Minibinder design against a Moraxellaceae PLD domain protein

The target was a restriction endonuclease PLD domain-containing protein from Moraxellaceae, possibly just one domain of it: MSELIFSNFYPAELTDKNIYDVMLGLIKNSSSTTIASGYISNDAITEINKLIVENRDKIESFSLLIGMHYIEGFTKNQYIASQHLNSFLKEENMGGVYVSPNNKFHGKIYCFTTSEGVNNGLIGSANLSSFIKNLDRTYETMFLIDEPSMAKNLLEKTQKLISSIGIAIDEAEPLTDADFIVATVDLSNFENVDKLDELALNEIYSDSDIGEYTFEIPLSVDVEKHSQSNLNVFFGKGRENSRGFIIPRPWYEVELIVSKKYTSLEGYPRNKTFTVITNDGWQFECKTQGDYSKNLRSTNNLSILGKWIKGKLEISGALNTGEPVTPKVLEIYGRNSITLKSTRNPNIWLLEF

The site was made largely of loops, with exposed aromatic side chains and a few charges. The starting binder was a helical protein of 80 residues: MSLRFQLSELVIEAYQLSRELEDVDDPEVQELREILDDVAFIGLGMATSPHDLEDFFFRTIIRRLRATAEELRKVAAEKS

Folding the sequences together gives this model.
């Protein structure tokens, strides 16, 4: 049934269906998928790879045209994720990922064919972004096409587009570090996180009183010594459920361990809750707790601080999603410590990484 | 057979098991299925990583995939 579909999240719940739930359902129930999207997120690409592996016995082919990024710029993570998906698809003889080096395509077209030969399509405003609902706070509109001749015509046009302007990402001229655009970490999907405007951030940094107390806190990556508090808690001990089974902590969760050597210094915020402002303008609450205030964490959700730290590592290309943070990752990034600086306001600290 | 290749095969098997059980109407089965999916997602990232990673991390994920799959099969059998 052809229908209009909107992003369906508070405060505007405009349809009974969620765009990305519909898209997921169509991918899972189709033997062939062909997508042409102007932009992509690296998270979406990783999630697509998971979805194809999960449904490998049903999904026979998958093709993706990325229409804008080669000309306008990829972040390093977008490029690496796209290369990985392309390699997987080629190894499995399923299709590929294509870039458009000489032409822009700004459309958002999703074509599906079931094993029975039924064609469906989605067309509208939604680029290929993460399927996790809370990560996208932009209202999008889509039209579901299930009229067979129109859906087939859309597929044929999309295939012709890809064959005409697309070059497989492994066959196009490789991008280098100088070609990548810089992305910033996006924490906007977390509750209790704010973004300061540039003027407010610049005013804070222009104050001559910042950094009266400054601490360079080494980042712990040793899961064997600090299995409950470090950057790699996912690989640590985990947590026991009601059956006694050990569940790993989420990959983005972080709880920094700070040695007594730093927590005993004059000015260190011990057993306190305080506001952190990051050097790229994110504002959220942190606290220090535990024996000698050894633990430093985001107060409301351990993944806030974790996404900020690991997001910076991911954006720099030092860390791929899912990997452990190793000393080599920090070496590639260019630092192995986080900086905590005081401000004129004793309840506000600057965090730099 | 390398740990990376071993992990890749386990990830595929984990996703297949998860799909086989997606329609089972039981909260314990679905909780374990979600855990298996999460560990398989991280395992996929590691198996396809261009970086040299220590054997410890591969062995940890391999152990967890096997343990979670075994527990999921056991609990699913108890409920059938």
């Amino acid at each position: 049934m052809s229908e209009l579909i909107f992003s369906n999240f508070y405060p505007a719940e405009l349809t009974d269906k969620n765009i990305y739930d519909v898209m997921l359902g169509l991918i899972k129930n189709s033997s062939s998928t062909t997508i042409a999207s102007g932009y992509i997120s690296n998270d979406a690409i990783t999630e697509i790879n998971k979805l194809i592996v999960e449904n490998r016995d049903k999904i026979e082919s998958f093709s993706l045209l990325i229409g804008m990024h080669y000309i306008e710029g990829f972040t390093k993570n977008q490029y690496i994720a796209s290369q990985h998906l392309n390699s997987f698809l080629k190894e499995e003889n399923m299709g590929g990922v294509y870039v458009s080096p000489n032409n822009k395509f700004h459309g958002k077209i999703y074509c599906f064919t079931t094993s029975e030969g039924v064609n469906n399509g989605l067309i509208g405003s939604a680029n290929l972004s993460s399927f996790i609902k809370n990560l996208d706070r932009t209202y999008e509109t889509m039209f579901l096409i299930d009229e067979p001749s129109m859906a087939k015509n859309l597929l044929e046009k999309t295939q012709k587009l890809i064959s005409s302007i697309g070059i497989a990402i492994d066959e196009a001229e490789p991008l280098t570090d100088a070609d990548f655009i810089v992305a910033t970490v996006d924490l906007s999907n977390f509750e209790n996180v704010d973004k300061l405007d540039e003027l407010a951030l610049n005013e804070i940094y222009s104050d001559s009183d910042i950094g009266e107390y400054t601490f360079e806190i080494p980042l712990s990556v040793d899961v064997e010594k600090h299995s409950q508090s470090n950057l790699n808690v996912f690989f640590g001990k985990g947590r026991e459920n009601s059956r006694g089974f050990i569940i790993p902590r989420p990959w983005y969760e972080v709880e920094l361990i700070v040695s007594k050597k730093y927590t005993s210094l004059e000015g260190y915020p011990r057993n306190k809750t305080f506001t952190v402002i990051t050097n790229d303008g994110w504002q959220f609450e942190c606290k220090t707790q535990g024996d000698y205030s050894k633990n430093l964490r985001s107060t409301n959700n351990l993944s806030i601080l974790g996404k900020w730290i690991k997001g910076k590592l991911e954006i720099s290309g030092a860390l791929n999603t899912g990997e452990p943070v190793t000393p080599k990752v920090l070496e590639i990034y260019g630092r192995n410590s986080i900086t905590l600086k005081s401000t004129r306001n004793p309840n506000i600290w600057l965090l730099e990484f | 057979m390398s740990l990376r290749f071993q992990l890749s095969e386990l990830v595929i098997e984990a996703y297949q098991l998860s799909r086989e059980l997606e329609d089972v109407d039981d909260p314990e089965v679905q909780e374990l299925r979600e855990i298996l999916d999460d560990v398989a997602f991280i395992g996929l990232g590691m198996a396809t990583s261009p970086h040299d990673l220590e054997d410890f991390f591969f062995r940890t994920i391999i152990r967890r995939l096997r343990a979670t799959a075994e527990e999921l099969r056991k609990v699913a059998a108890e409920k059938s």

Its second and third helices lay against target F234, F235, F245, I247 and W251, while the loop between them met target E323 and P324. All structures and outcomes here were computed, and binding was never measured. Each variant made replacements in the incumbent, the best binder so far.

Variant 1. The replacement was F to L at position 57, in the third helix, where the ring had rested against target F235 and P324. Predicted affinity decreased. Leucine kept both partners, but the pose shifted, bringing binder A67 against target F245. The smaller side chain probably covered the phenylalanine and proline less well than a flat ring.

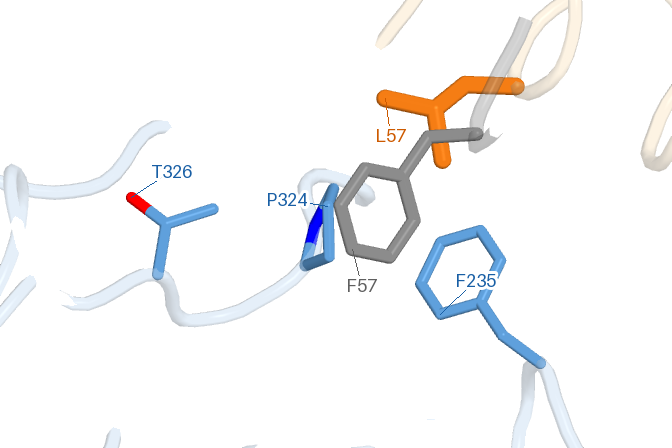
F to L at position 57 beside target F235, P324 and T326, with the old side chain gray, the new one orange and target residues blue. These views use one predicted model apiece and draw its polar contacts as dashes; only those that persist from model to model count as bonds in the text.

Variant 2. F to M at position 41 came with P to T at position 50. Binder F41, in the second helix, had contacted target T46 and K50, while P50, in the loop, had grazed target H84, N320 and E323. Computed binding went up, and this became the incumbent. M41 only brushed target T321, and T50 target E323. Such light contacts did not explain the gain, and neither replacement could be credited alone.

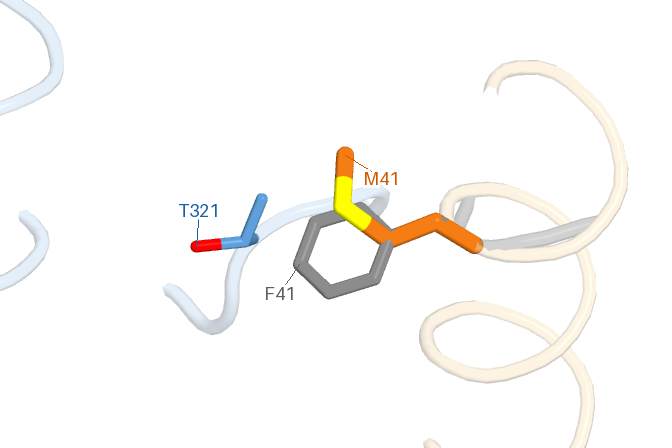
F to M at position 41, with target T321.

Variant 3. I to N at position 42 was paired with T to P at position 50. The isoleucine had sat against target F234, W251 and G322, and the threonine had skimmed target E323. Predicted affinity was about the same, so the incumbent stayed. In a shifted pose, N42 kept F234 and G322 but lost W251, and P50 grazed target N320. A polar side chain seemed tolerable here, although the proline could have masked a cost.

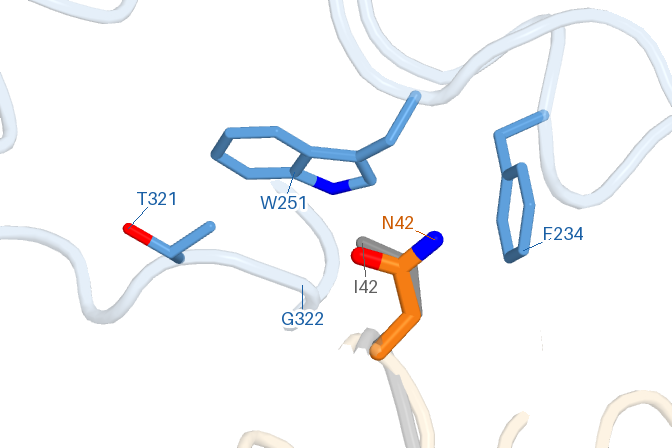
I to N at position 42, with target F234, W251, T321 and G322.

Variant 4. E to L at position 54 changed a loop residue with no consistent target contact. Computed binding fell sharply, and the binder could not be placed reliably. Contacts offered no explanation; the glutamate may have supported the binder's own loop in a way that a hydrophobic side chain could not.

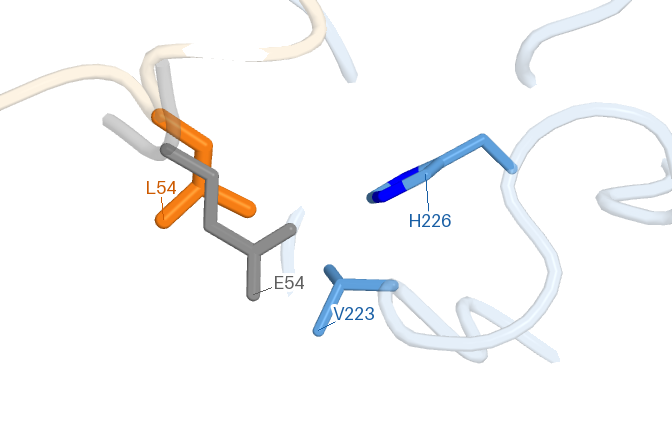
E to L at position 54, overlaid on the incumbent's pose, with target V223 and H226.

Variant 5. T to K at position 50 replaced a side chain in faint contact with target E323. Predicted affinity hardly moved, and threonine was retained. Lysine also only grazed E323, forming no salt bridge, which suggested that the position was too peripheral to exploit that charge.

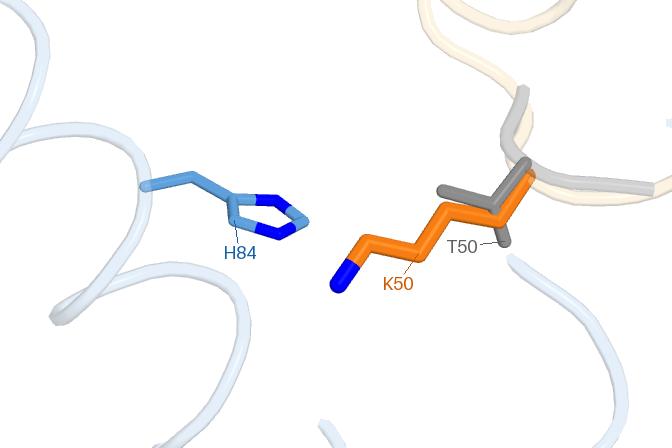
T to K at position 50, with target H84.

Variant 6. F to R at position 57 exchanged the ring lying on target F235 and P324 for a charged side chain. The variant was expected to be a far weaker binder, and no dependable pose emerged. Burying a charge against this nonpolar patch was probably costly.

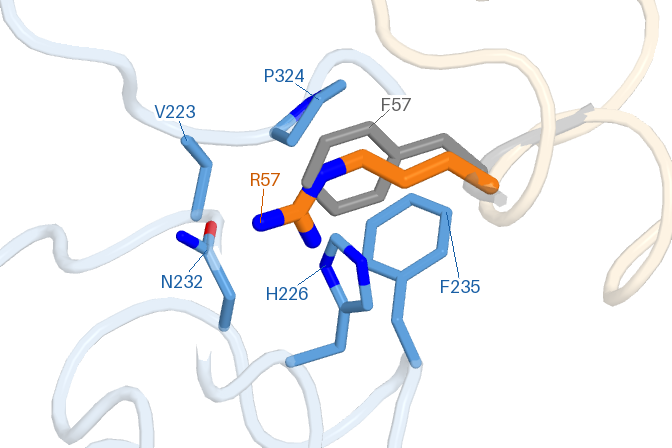
F to R at position 57, overlaid on the incumbent's pose, with target V223, F235 and P324.

Variant 7. The replacement was R to Y at position 64, in the third helix. Arginine had hydrogen bonded to the backbone of target G236 and leaned on target P248. Predicted affinity increased, and tyrosine was carried forward. It preserved both interactions, while binder A67 gained target F245 and binder I61 lost target F235. A rigid ring likely suited the proline surface better while still supplying a hydrogen bonding group.

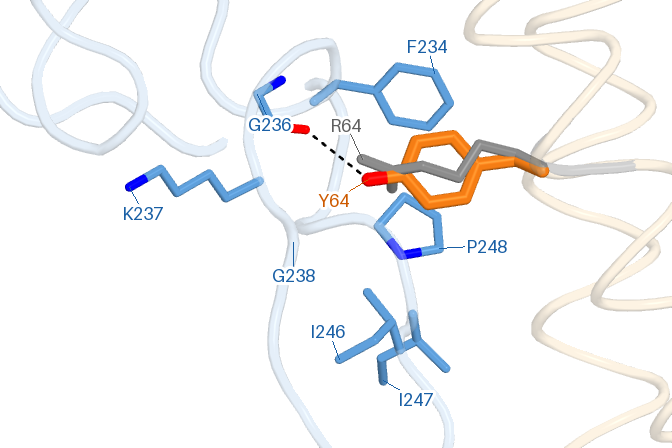
R to Y at position 64, with target F234, G236 and P248.

Variant 8. T to I at position 68 altered a third helix residue resting on target F245. Computed binding held roughly level, leaving the incumbent in place. Isoleucine kept that contact. As the pose shifted, binder I61 and Y64 reached target F235 and I247 respectively, but binder H51 lost its hydrogen bond to the backbone of target A318. These changes may have offset each other.

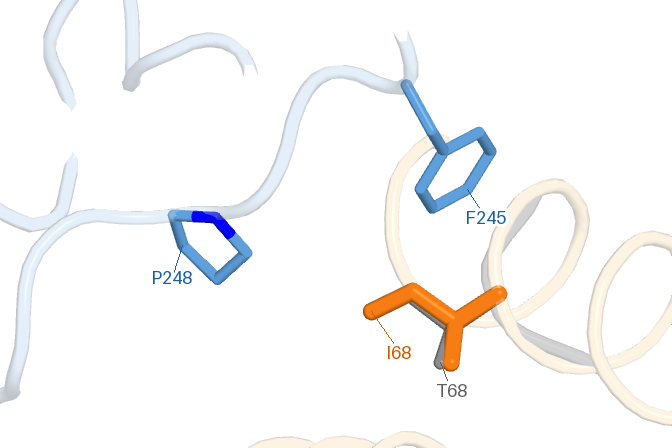
T to I at position 68, with target F245 and P248.

Variant 9. R to I at position 19 accompanied E to D at position 28. In the incumbent, R19 on the first helix had no stable target partner, and E28 on the second formed a salt bridge with target R243. Predicted affinity was essentially unchanged, and neither was kept. I19 likewise found no partner, and D28 maintained the bridge, so either acid appeared able to reach.

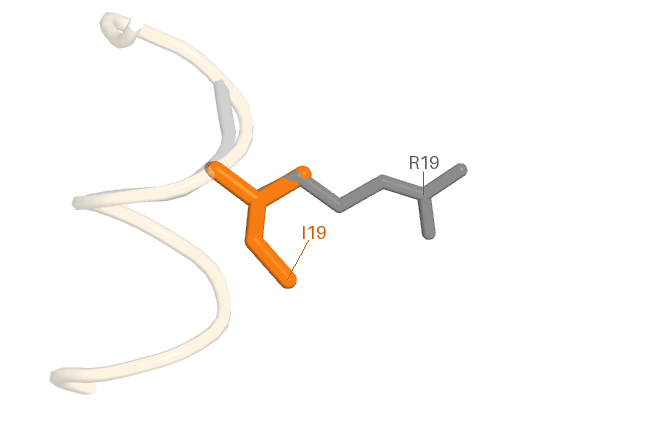
R to I at position 19, with no target residue near enough to draw.

Variant 10. L to V at position 44 was combined with F to I at position 57. The leucine, in the second helix, had lacked a persistent target contact; the phenylalanine had covered target F235 and P324. Computed binding went down steeply. V44 stayed unengaged and I57 kept both partners, but the pose moved, separating binder M46 from target P324 and breaking the bond from binder H51 to target A318. Losing the ring was a plausible cause, as in variant 1, though valine, a poorer helix former, may have contributed.

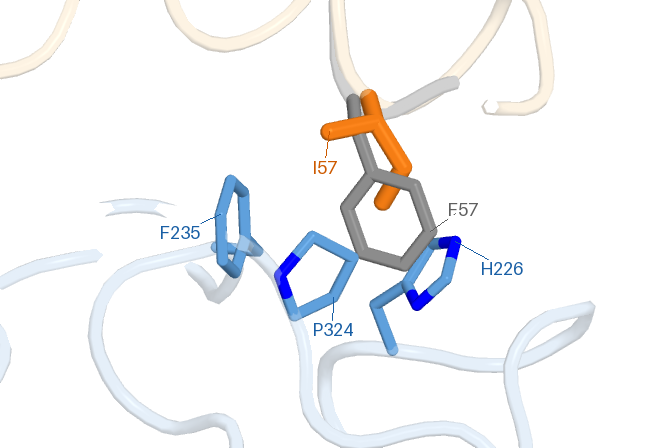
F to I at position 57, with target H226, F235 and P324.

Variant 11. S to D at position 8 came with I to V at position 42. The serine, in the first helix, had no regular target contact, while the isoleucine met target F234, W251 and G322. The result was expected to be a stronger binder and became the incumbent. D8 also lacked a partner. In an adjusted pose, V42 added target F235 to the earlier contacts, and binder M41 settled against target T321. The smaller valine may have let the helix seat more closely, but its effect was not separated from that of D8.

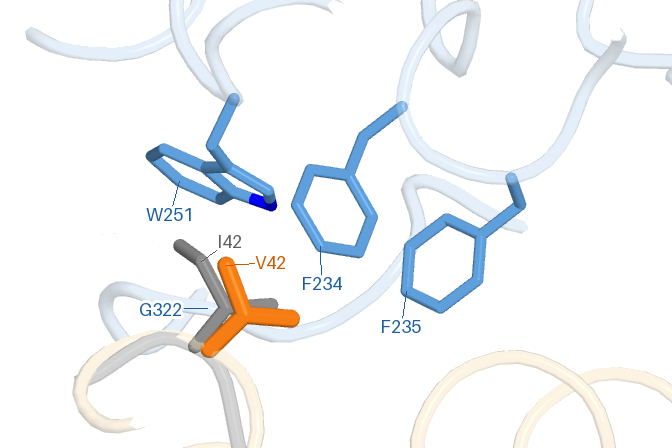
I to V at position 42, with target F234, F235, W251 and G322.

Variant 12. The replacements were P to E at position 27 and H to R at position 51. The proline, in the second helix, had no lasting target contact; the loop histidine bonded to the backbone of target A318 and touched target V329. Predicted affinity decreased. E27 found no partner, while R51 kept the backbone bond and traded V329 for a salt bridge with target E323. Binder V42 lost target F235. The new charge pair perhaps failed to repay the lost packing.

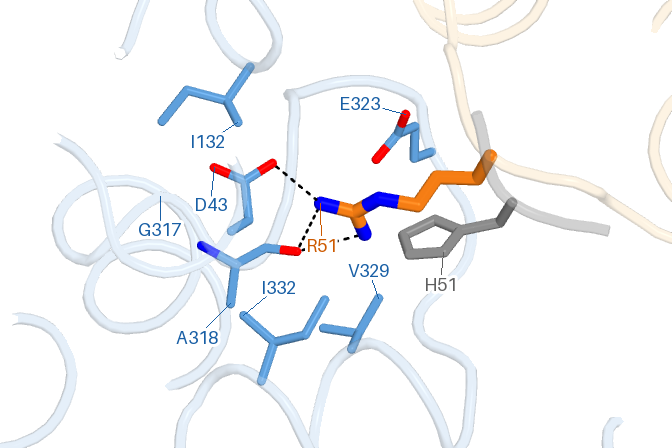
H to R at position 51, with target A318, E323 and V329.

Variant 13. I to A at position 35 was joined by H to R at position 51. The isoleucine, in the second helix, had lain on target I247, and the histidine had engaged target A318 and V329. Computed binding went down. A35 scarcely reached I247, and R51 bonded to target A318 and E323 but sat near the like charge of target K133. Binder V42 and M46 both lost target F235, although binder E31 gained target N241 and I247. The shared arginine cast suspicion on position 51, but it was never tested alone.

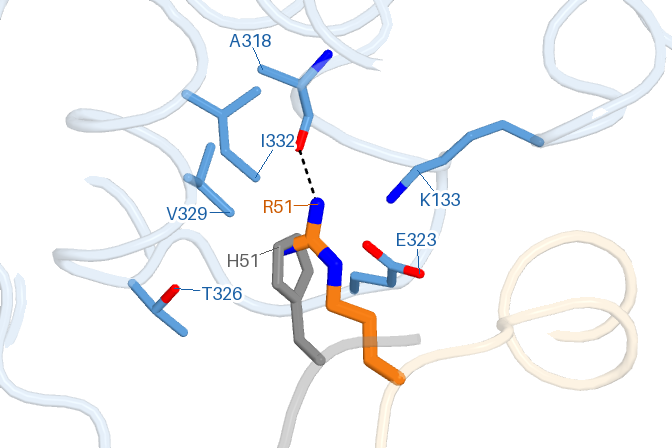
H to R at position 51, with target K133, A318, E323 and V329.

Variant 14. I to F at position 35 was paired with Y to D at position 64. The isoleucine had contacted target I247, and the tyrosine now lay against target F234 and P248. A large decrease in predicted affinity followed. F35 still met I247, whereas D64 lost F234 and only skimmed P248. A short acid on this nonpolar surface was the likelier cause, though the bulkier F35 could not be excluded.

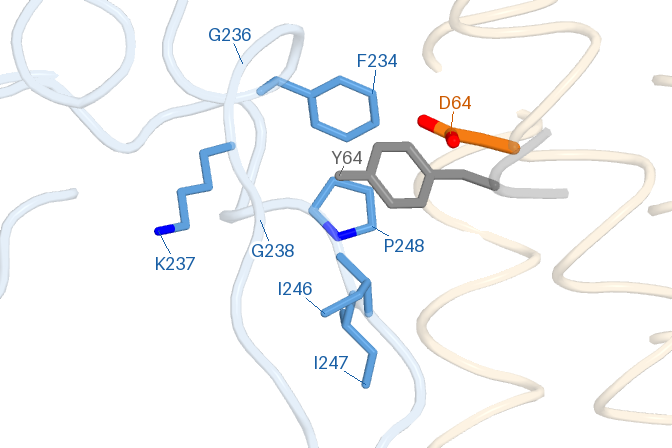
Y to D at position 64, with target F234, G236 and P248.

Variant 15. L to E at position 44 accompanied Y to D at position 64. The leucine by now rested on target R137, and the tyrosine on target F234 and P248. This variant was expected to bind much more weakly, and its placement was too uncertain to assign contacts. Together with variant 14, it pointed toward aspartate at position 64 as the problem, without isolating it.

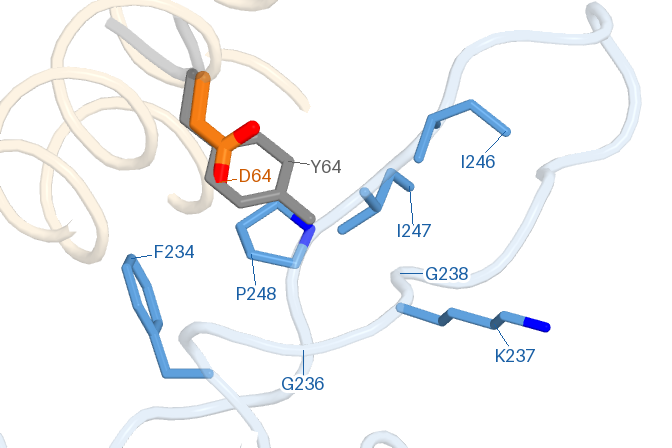
Y to D at position 64, overlaid on the incumbent's pose, with target F234, G236 and P248.

Variant 11 was the best design overall, with computed binding far above the start. It carried D8, M41, V42, T50 and Y64: MSLRFQLDELVIEAYQLSRELEDVDDPEVQELREILDDVAMVGLGMATSTHDLEDFFFRTIIRYLRATAEELRKVAAEKS

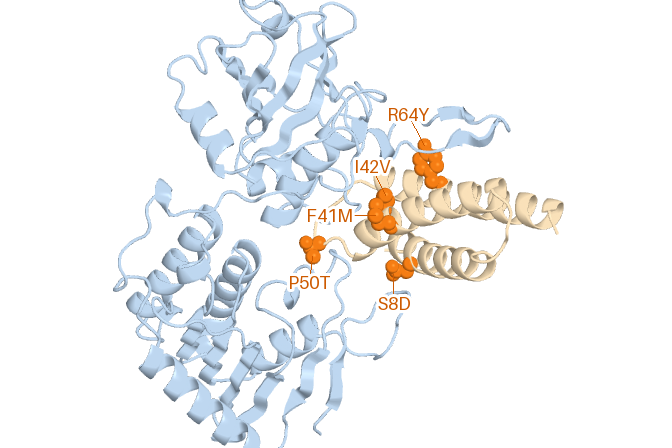
The final complex, with the target pale blue, the binder pale orange and side chains that differ from the start as orange spheres.

The predictions favored nonpolar coverage of target F234, F235, P248 and P324. Single replacements gave the clearest support to aromatic rings on the binder: phenylalanine at position 57 and tyrosine at 64. Methionine at 41, a compact valine at 42 and histidine at 51 had support only from paired replacements. Around this core, binder L32, I35 and T68 covered target F245 and I247, and binder E28, E71 and E78 paired with target R243. Binder positions 19, 28, 50 and 68 tolerated the alternatives tried.

The predictions disfavored aliphatic or charged replacements at binder position 57, leucine in place of E54 despite its lack of target contacts, and the combinations containing D64 or R51. For this target, they favored preserving ring packing and the loop's fit over adding charges to the interface.